# Designing a minibinder against a YtxH domain-containing protein

Our target was a YtxH domain-containing protein from Aliiglaciecola.

Target sequence: MKFKHLTLASLIAAGLLMTGCTDAQKDSAEETKEAAAAKLDEMAEATEDKAEDLVDAMEEKSADMADAIEDKTEDMSDAIADKTSELKDAAEEKSADMKDASAQKLKEACIELKKKTGGDESEC

Starting binder: SERLRAMTREPKAGSPEEKLVFLEAFTETIERRYRRMRAEGASELLLRAFTFVQYSVILEVLN

Co-folded model of the target and the binder:
């Protein structure tokens, strides 16, 4: 059974790359992703080595150990999905708070300008 | 195991956004390695063991 990642990857990539980036910021983000990719590749290689050790143990023990590993893997898949939902909810809450704070700053600036020019503050 | 824990324990990327970026990037990385292992003829047992270890790394980072 393959891990489904397409929807999450699209959401995170779009959100990370589309929020207010300049050309210089895009170049910096690309360099950061390349450095992260090397680190993540090292992590994946280490997990591959552990997987080989686990196979040796499973071959020594029995089909019972292989079944237990499969059951645990499914439990972890469910836990990852639950945690991902928690993180998405937390991220959406933080994003909404930041939008409200930005709108408040823009409104305050508008009011201050109207006061200095004798304008109508209710237009803000 | 301890080297993996050192790598995942130290990231106190506590923000939800940072954890989601990690999840996306790491998922792409392990999917690429999974495809390579399958193309090289890795056994189903090895592929299942690989998935198990990777999911445990993901959970350590997300927690």
């Amino acid at each position: 059974m393959k891990f489904k990642h397409l929807t999450l990857a699209s959401l995170i990539a779009a959100g990370l790359l589309m929020t207010g980036c300049t050309d210089a910021q895009k170049d910096s983000a690309e360099e950061t992703k390349e450095a992260a990719a090397a680190k993540l590749d090292e992590m994946a290689e280490a997990t591959e080595d552990k997987a080989e050790d686990l196979v040796d143990a499973m071959e020594e023990k029995s089909a019972d150990m292989a079944d237990a590993i499969e059951d645990k893997t499914e439990d972890m898949s469910d836990a990852i999905a639950d945690k991902t939902s928690e993180l998405k909810d937390a991220a959406e809450e933080k994003s909404a708070d930041m939008k409200d704070a930005s709108a408040q700053k823009l409104k305050e600036a508008c009011i201050e300008l109207k006061k200095k020019t004798g304008g109508d503050e209710s237009e803000c | 195991s301890e080297r993996l824990r050192a790598m995942t324990r130290e990231p106190k990327a506590g923000s939800p956004e940072e954890k989601l970026v990690f999840l996306e990037a790491f998922t792409e990385t392990i999917e690429r390695r999974y495809r390579r292992m399958r193309a090289e003829g890795a056994s189903e047992l090895l592929l299942r063991a690989f998935t198990f270890v990777q999911y445990s790394v993901i959970l350590e980072v997300l927690n």

All structures and changes in binding described here came from computation, not from measurement.

## Trial 1

We began with three binder mutations: T to S at position 29, M to F at 37 and F to V at 52. The variant was a poorer predicted binder, so the starting design remained the parent sequence, our running best.

No reliable pose emerged. The binder's F52 had rested against target L54, I69, K72, T73 and M76, and valine may have been too small to span them.

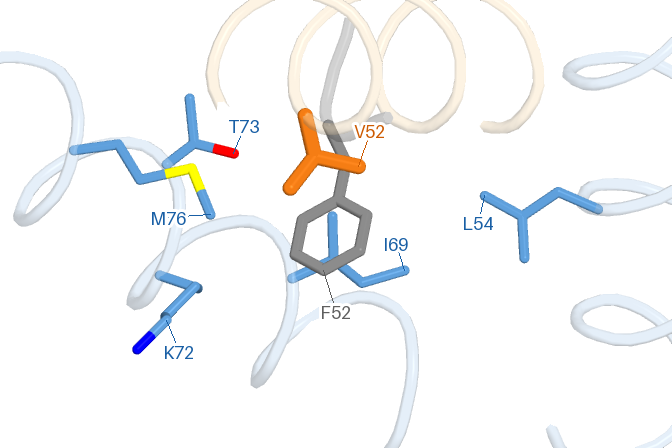
F to V at binder position 52 near target L54, I69 and M76, with the old side chain gray, the new one orange and target residues blue. Only one of the repeated predictions is pictured each time, with dashes for its possible hydrogen bonds; a bond that most other predictions lack is treated as absent in the text.

## Trial 2

Next came R to L at position 48 and Y to F at 55, both in the binder's third helix. The modelled interaction got stronger, and this became the parent sequence.

L48 gave up arginine's salt bridge to target E70 but still touched that residue, and added I69. F55 kept tyrosine's contacts with target T73, M76, S77 and I80. Both mutations removed polar groups, which plausibly suited these partly hydrophobic surfaces.

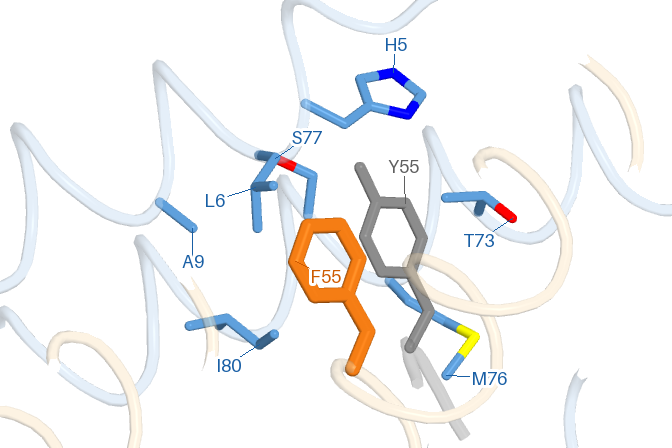
Y to F at position 55, beside target T73, M76, S77 and I80.

## Trial 3

This trial combined E to P at position 17, E to M at 44 and A to Y at 49. It underperformed badly in silico and was dropped.

The complex could not be modelled with confidence. The binder's small A49 had fitted against target A51 and L54, where tyrosine might not have had room. Proline also removed the charge that had paired with target K94.

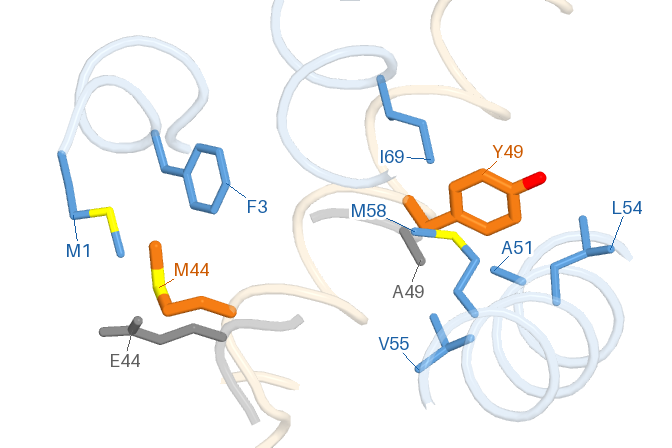
A to Y at position 49 and E to M at 44, near target M1, F3, A51 and L54.

## Trial 4

With I to L at position 30, F to Y at 52 and Q to H at 54, the binder was predicted to bind more tightly. All three entered the parent sequence.

L30 still met target A44 and T47, Y52 kept L54, I69, K72 and M76, and H54 only grazed the target. These contacts explained little, although elsewhere the binder's R3 and L4 settled against target A46.

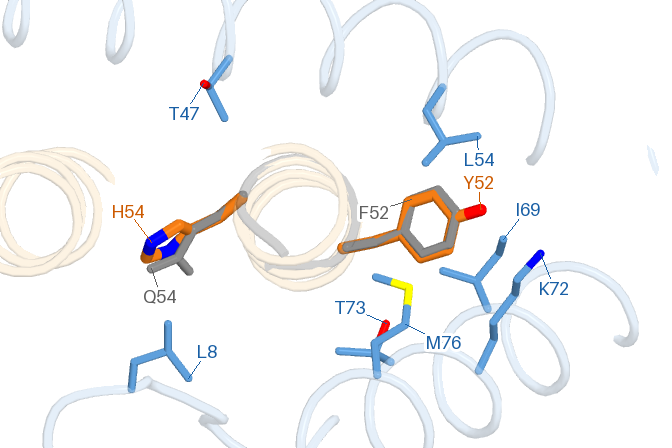
F to Y at position 52 and Q to H at 54, with target T47, L54, I69 and M76.

## Trial 5

Then we had E to P at position 2, E to L at 24 and N to D at 63. The result outperformed the parent sequence in silico and replaced it.

Notice position 24, in the binder's second helix. Glutamate had scarcely reached the target, whereas leucine nestled against its L17, M18, C21 and A29. Covering that hydrophobic patch was the likeliest benefit, since neither P2 nor D63 held a steady contact, but it was never tested alone.

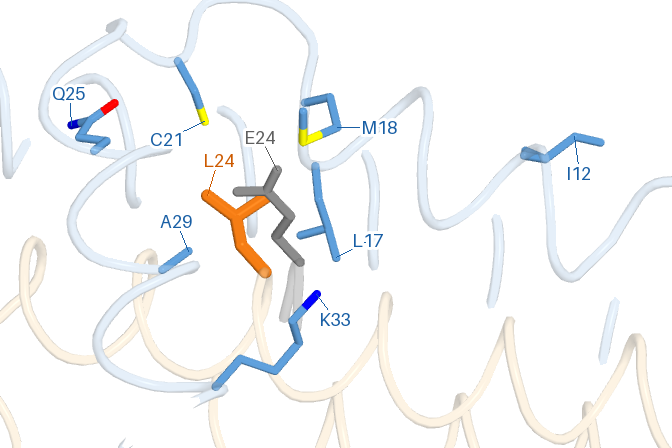
E to L at position 24, among target L17, M18, C21 and A29.

## Trial 6

Here the mutations were L to H at position 4, L to R at 23 and L to H at 59. The variant was expected to be a much weaker binder and was discarded.

Its placement was uncertain. The leucines had covered target A46, L17, and the patch of M76, A79, I80 and K83, respectively. Polar replacements probably matched those surfaces poorly.

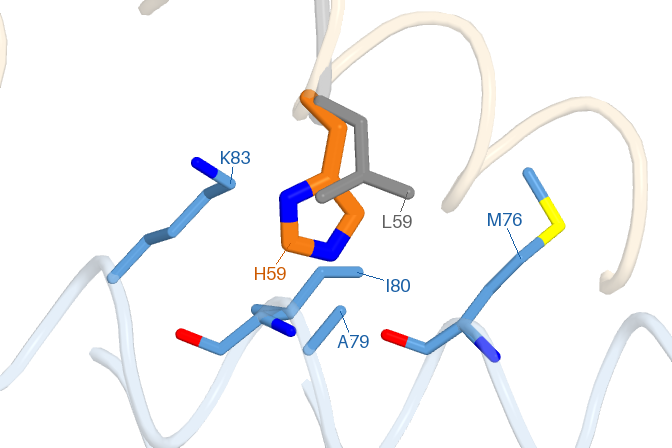
L to H at position 59, overlaid on the earlier pose near target M76, A79, I80 and K83.

## Trial 7

Changing E to F at position 10 and F to I at 55 made the modelled interaction far weaker. We kept neither.

Position 10 lost its salt bridge to target K39. I55 held target T73, M76 and I80 but exchanged A9, A13 and S77 for L8 and I12, perhaps filling the space less well than a flat ring.

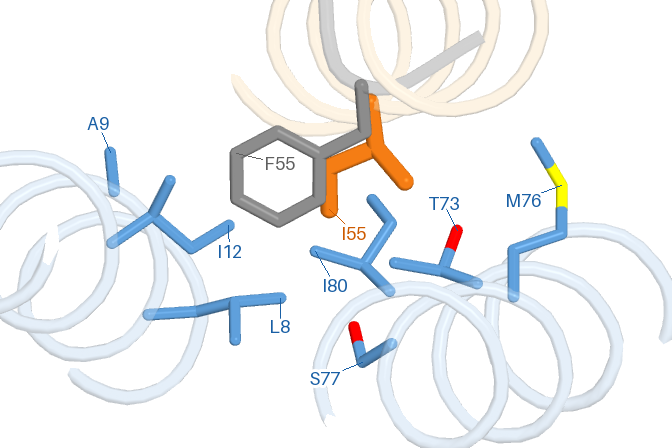
F to I at position 55, with target A9, I12, T73, M76 and I80.

## Trial 8

The next variant carried M to Y at position 7, L to D at 20 and E to Y at 28. It was a far poorer predicted binder, leaving the parent sequence unchanged.

Without a trustworthy pose, we could only reason from the old contacts. Aspartate put a charge where leucine had lain against target L87 and K88, and tyrosine could not preserve the salt bridge from binder E28 to target K33.

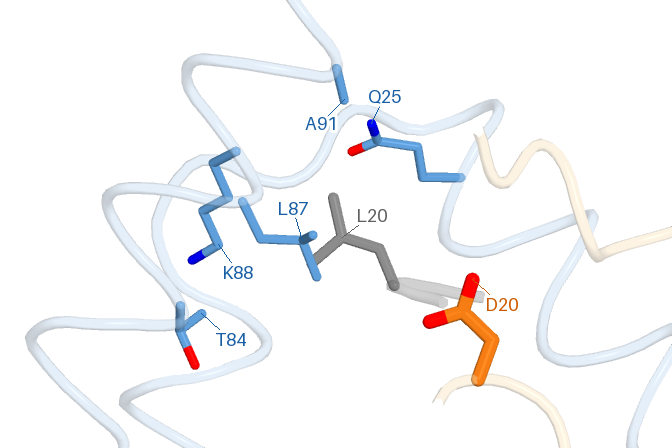
L to D at position 20, superimposed on the earlier pose beside target L87 and K88.

## Trial 9

Now take E to M at position 31, Y to R at 34 and L to M at 48. This binder was predicted to bind much more weakly and was set aside.

The pose shifted. Positions 31 and 34 both let go of target S10, and a hydrogen bond from E31 to the backbone of target A14 disappeared. M48 kept target I69 and E70 but lost F3 and L6, which leucine had also reached.

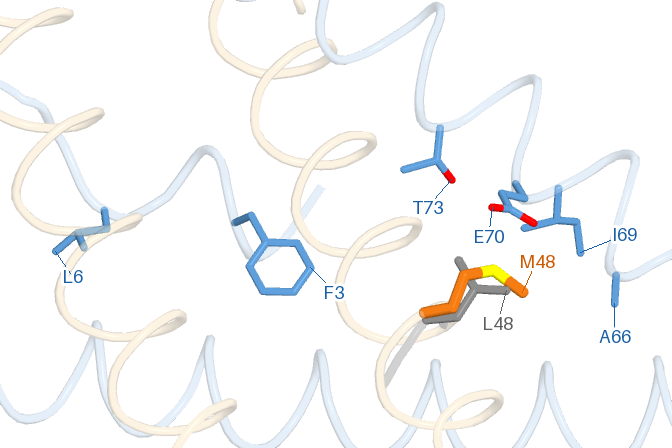
L to M at position 48, near target F3, L6, I69 and E70.

## Trial 10

Mutating M to F at position 7, L to A at 46 and V to L at 53 weakened the modelled interaction, so the parent sequence stood.

F7 lost methionine's hold on target E42 and M43. A46 on the binder only brushed target V55, where leucine had also covered A51 and E52. L53 traded target T47 for A51 and L54, apparently without making up the difference.

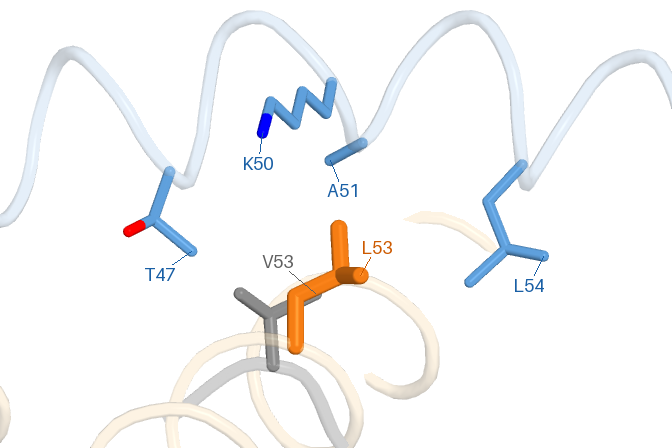
V to L at position 53, beside target T47, K50, A51 and L54.

## Trial 11

This time we had F to L at position 26, E to K at 28 and L to M at 62. The variant underperformed by a wide margin in silico and went no further.

No dependable pose was found. Lysine may have repelled target K33, glutamate's former partner, while position 26 lost the ring that had covered target L40 and M43.

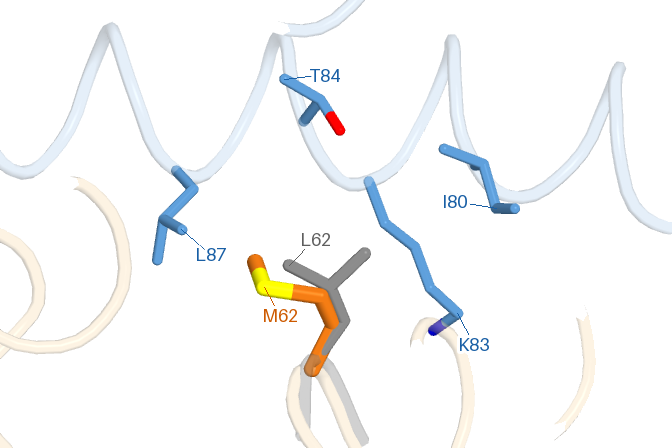
L to M at position 62, placed on the earlier pose near target K83 and L87.

## Trial 12

After L to W at position 46 and L to I at 59, predicted binding was about the same. The parent sequence was retained.

W46 kept leucine's contacts and added target E48, while I59 kept target M76 and I80 but lost A79 and K83. The effects may have cancelled, or both may have been small.

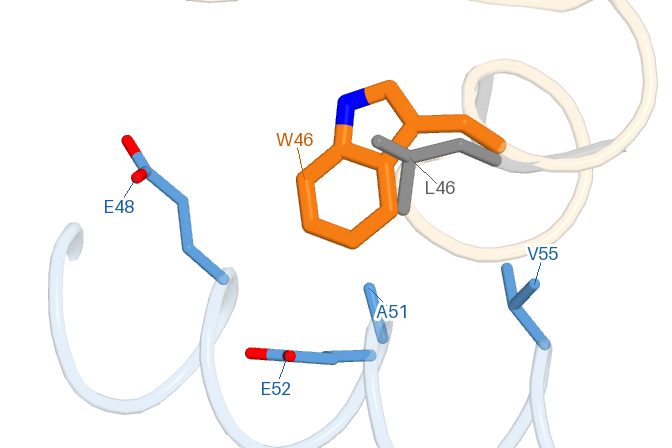
L to W at position 46, against target E48, A51, E52 and V55.

## Trial 13

Pairing M to I at position 7 with F to I at 55 gave a much poorer predicted binder, which we did not keep.

I7 touched target M43 but no longer E42, and I55 again lost target A9, A13 and S77. That repetition cast suspicion on losing the ring, though a second mutation was present each time.

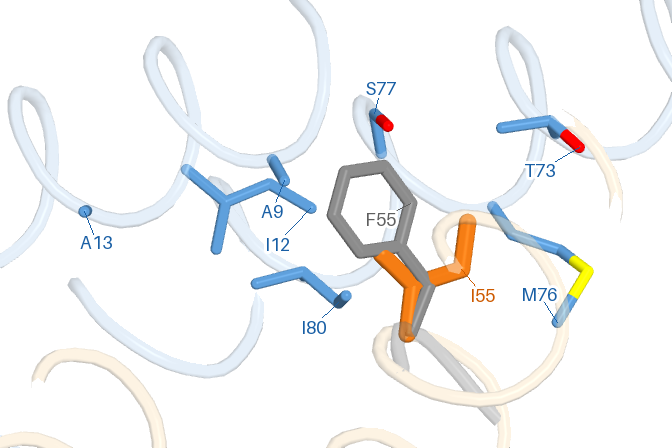
F to I at position 55, among target A9, A13, M76, S77 and I80.

## Trial 14

Consider L to Y at position 20, E to L at 31 and L to F at 46. This combination was expected to be a weaker binder and was not adopted.

Both rings touched more of the target: Y20 added Q25, T84 and A91, and F46 added E48. But L31 could not make glutamate's hydrogen bond to target A14, a loss that may have outweighed the extra packing.

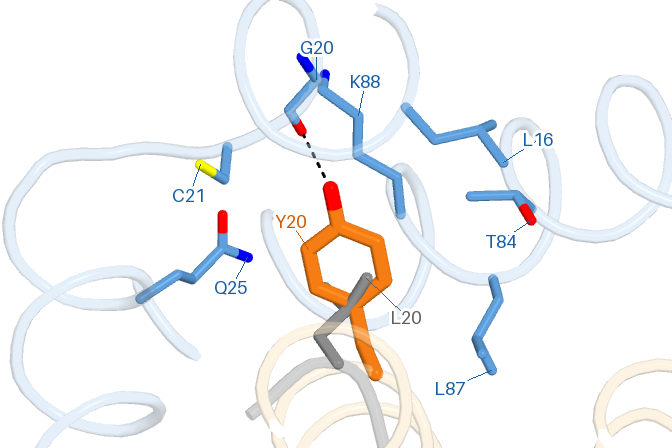
L to Y at position 20, near target Q25, T84, L87 and K88.

## Trial 15

Here E to L at position 31 came with L to I at 48 and Y to K at 52. The modelled interaction got much weaker, and the parent sequence stayed.

The hydrogen bond to target A14 vanished again. I48 lost target I69 and E70, and K52 lost L54 and K72, suggesting that leucine's shape and tyrosine's ring fitted this region better.

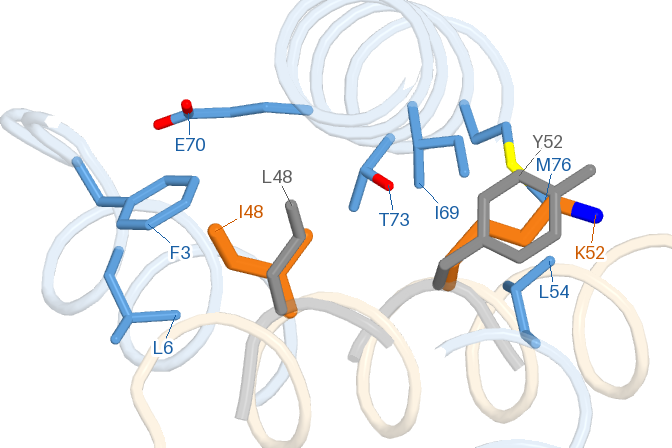
L to I at position 48 and Y to K at 52, with target F3, L6, L54, I69 and M76.

## Trial 16

A binder with F to I at position 22, E to H at 31 and L to H at 45 was predicted to bind far more weakly. It was dropped.

I22 left target M43, H31 found no stable partner, and H45 lost target F3. The binder also moved, so these losses were hard to assign to individual mutations.

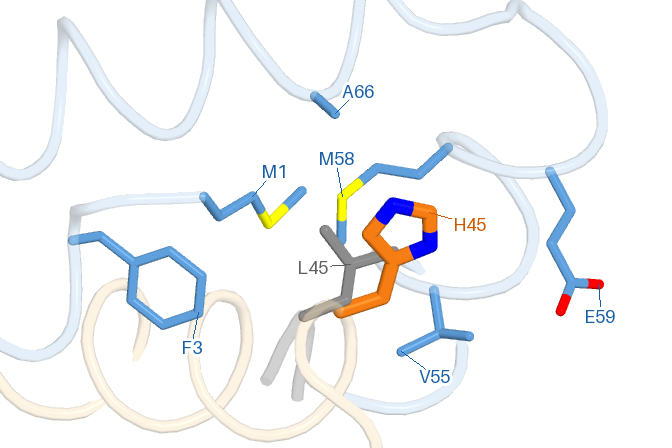
L to H at position 45, beside target F3, V55 and M58.

## Trial 17

We then had R to Q at position 33, L to K at 46 and F to I at 55. They produced a far poorer predicted binder, and none carried forward.

The pose was unreliable. Besides the missing ring at 55, glutamine could not replace arginine's salt bridge to target E48, and lysine brought a charge toward hydrophobic A51 and V55 on the target.

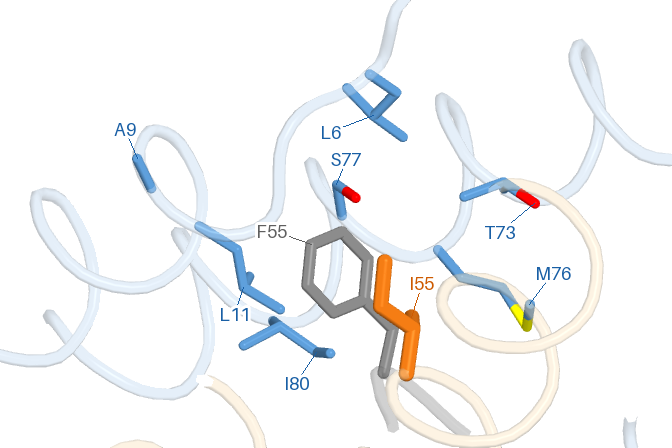
F to I at position 55, near target A9, T73, M76 and I80.

## Trial 18

With M to Y at position 7, K to P at 19 and S to P at 56, the design heavily underperformed in silico and was discarded.

No convincing complex formed in the model. Proline lacks the backbone hydrogen that helices rely on, so it may have distorted the binder's second and third helices.

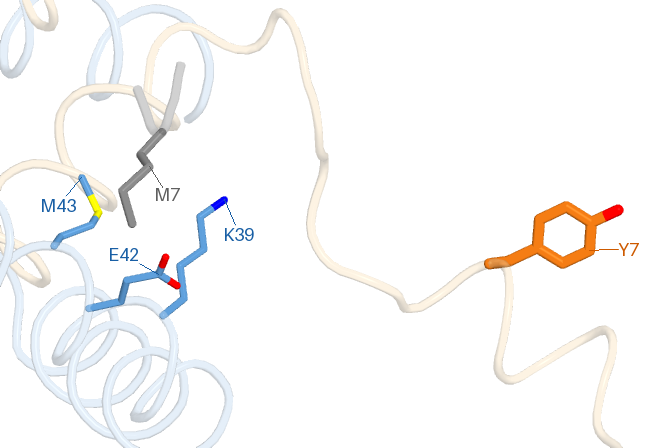
M to Y at position 7, laid over the earlier pose beside target K39, E42 and M43.

## Trial 19

This trial brought E to K at position 31, F to Y at 50 and V to Q at 53. The expected result was a much weaker binder, so the parent sequence remained.

Y50 added target A51, and Q53 hydrogen-bonded to the backbone of target K50 while leaving T47. K31, however, lost target S10 and A14, and the binder's first helix shed contacts. The new hydrogen bond apparently did not compensate.

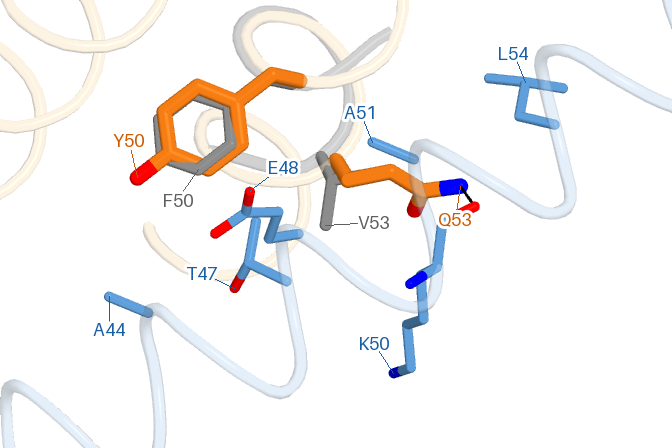
F to Y at position 50 and V to Q at 53, with target T47, E48, K50 and A51.

## What this target wants from a binder

The best design came from trial 5 and carried the mutations of trials 2, 4 and 5. It was predicted to bind far more tightly than the starting binder, with a confidently modelled interface.

Final binder: SPRLRAMTREPKAGSPEEKLVFLLAFTETLERRYRRMRAEGASELLLLAFTYVHFSVILEVLD

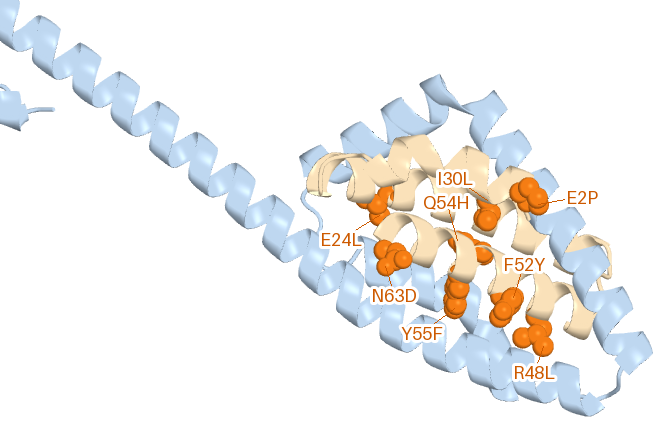
The final complex, with the target pale blue, the binder pale orange and side chains differing from the start as orange spheres.

The predictions favored broad hydrophobic packing by the binder's second and third helices. That meant leucine at 24 against target L17 and M18, leucine at 48 between target F3, L6 and I69, an aromatic ring at 52 against target L54 and M76, and phenylalanine at 55 reaching from target A9 to I80. Binder L20, L23, F26 and L59 extended this surface, and position 46 appeared to tolerate a larger hydrophobic residue.

They also favored keeping particular polar partners: binder E31 with the backbone of target A14, and binder E10, E28 and R33 with target K39, K33 and E48, respectively. Every variant that replaced E31 was a poorer predicted binder.

The models argued against shrinking the aromatic anchors, putting charges on hydrophobic patches and placing prolines within the contacting helices. Because mutations always came in groups, each of these preferences remained an inference.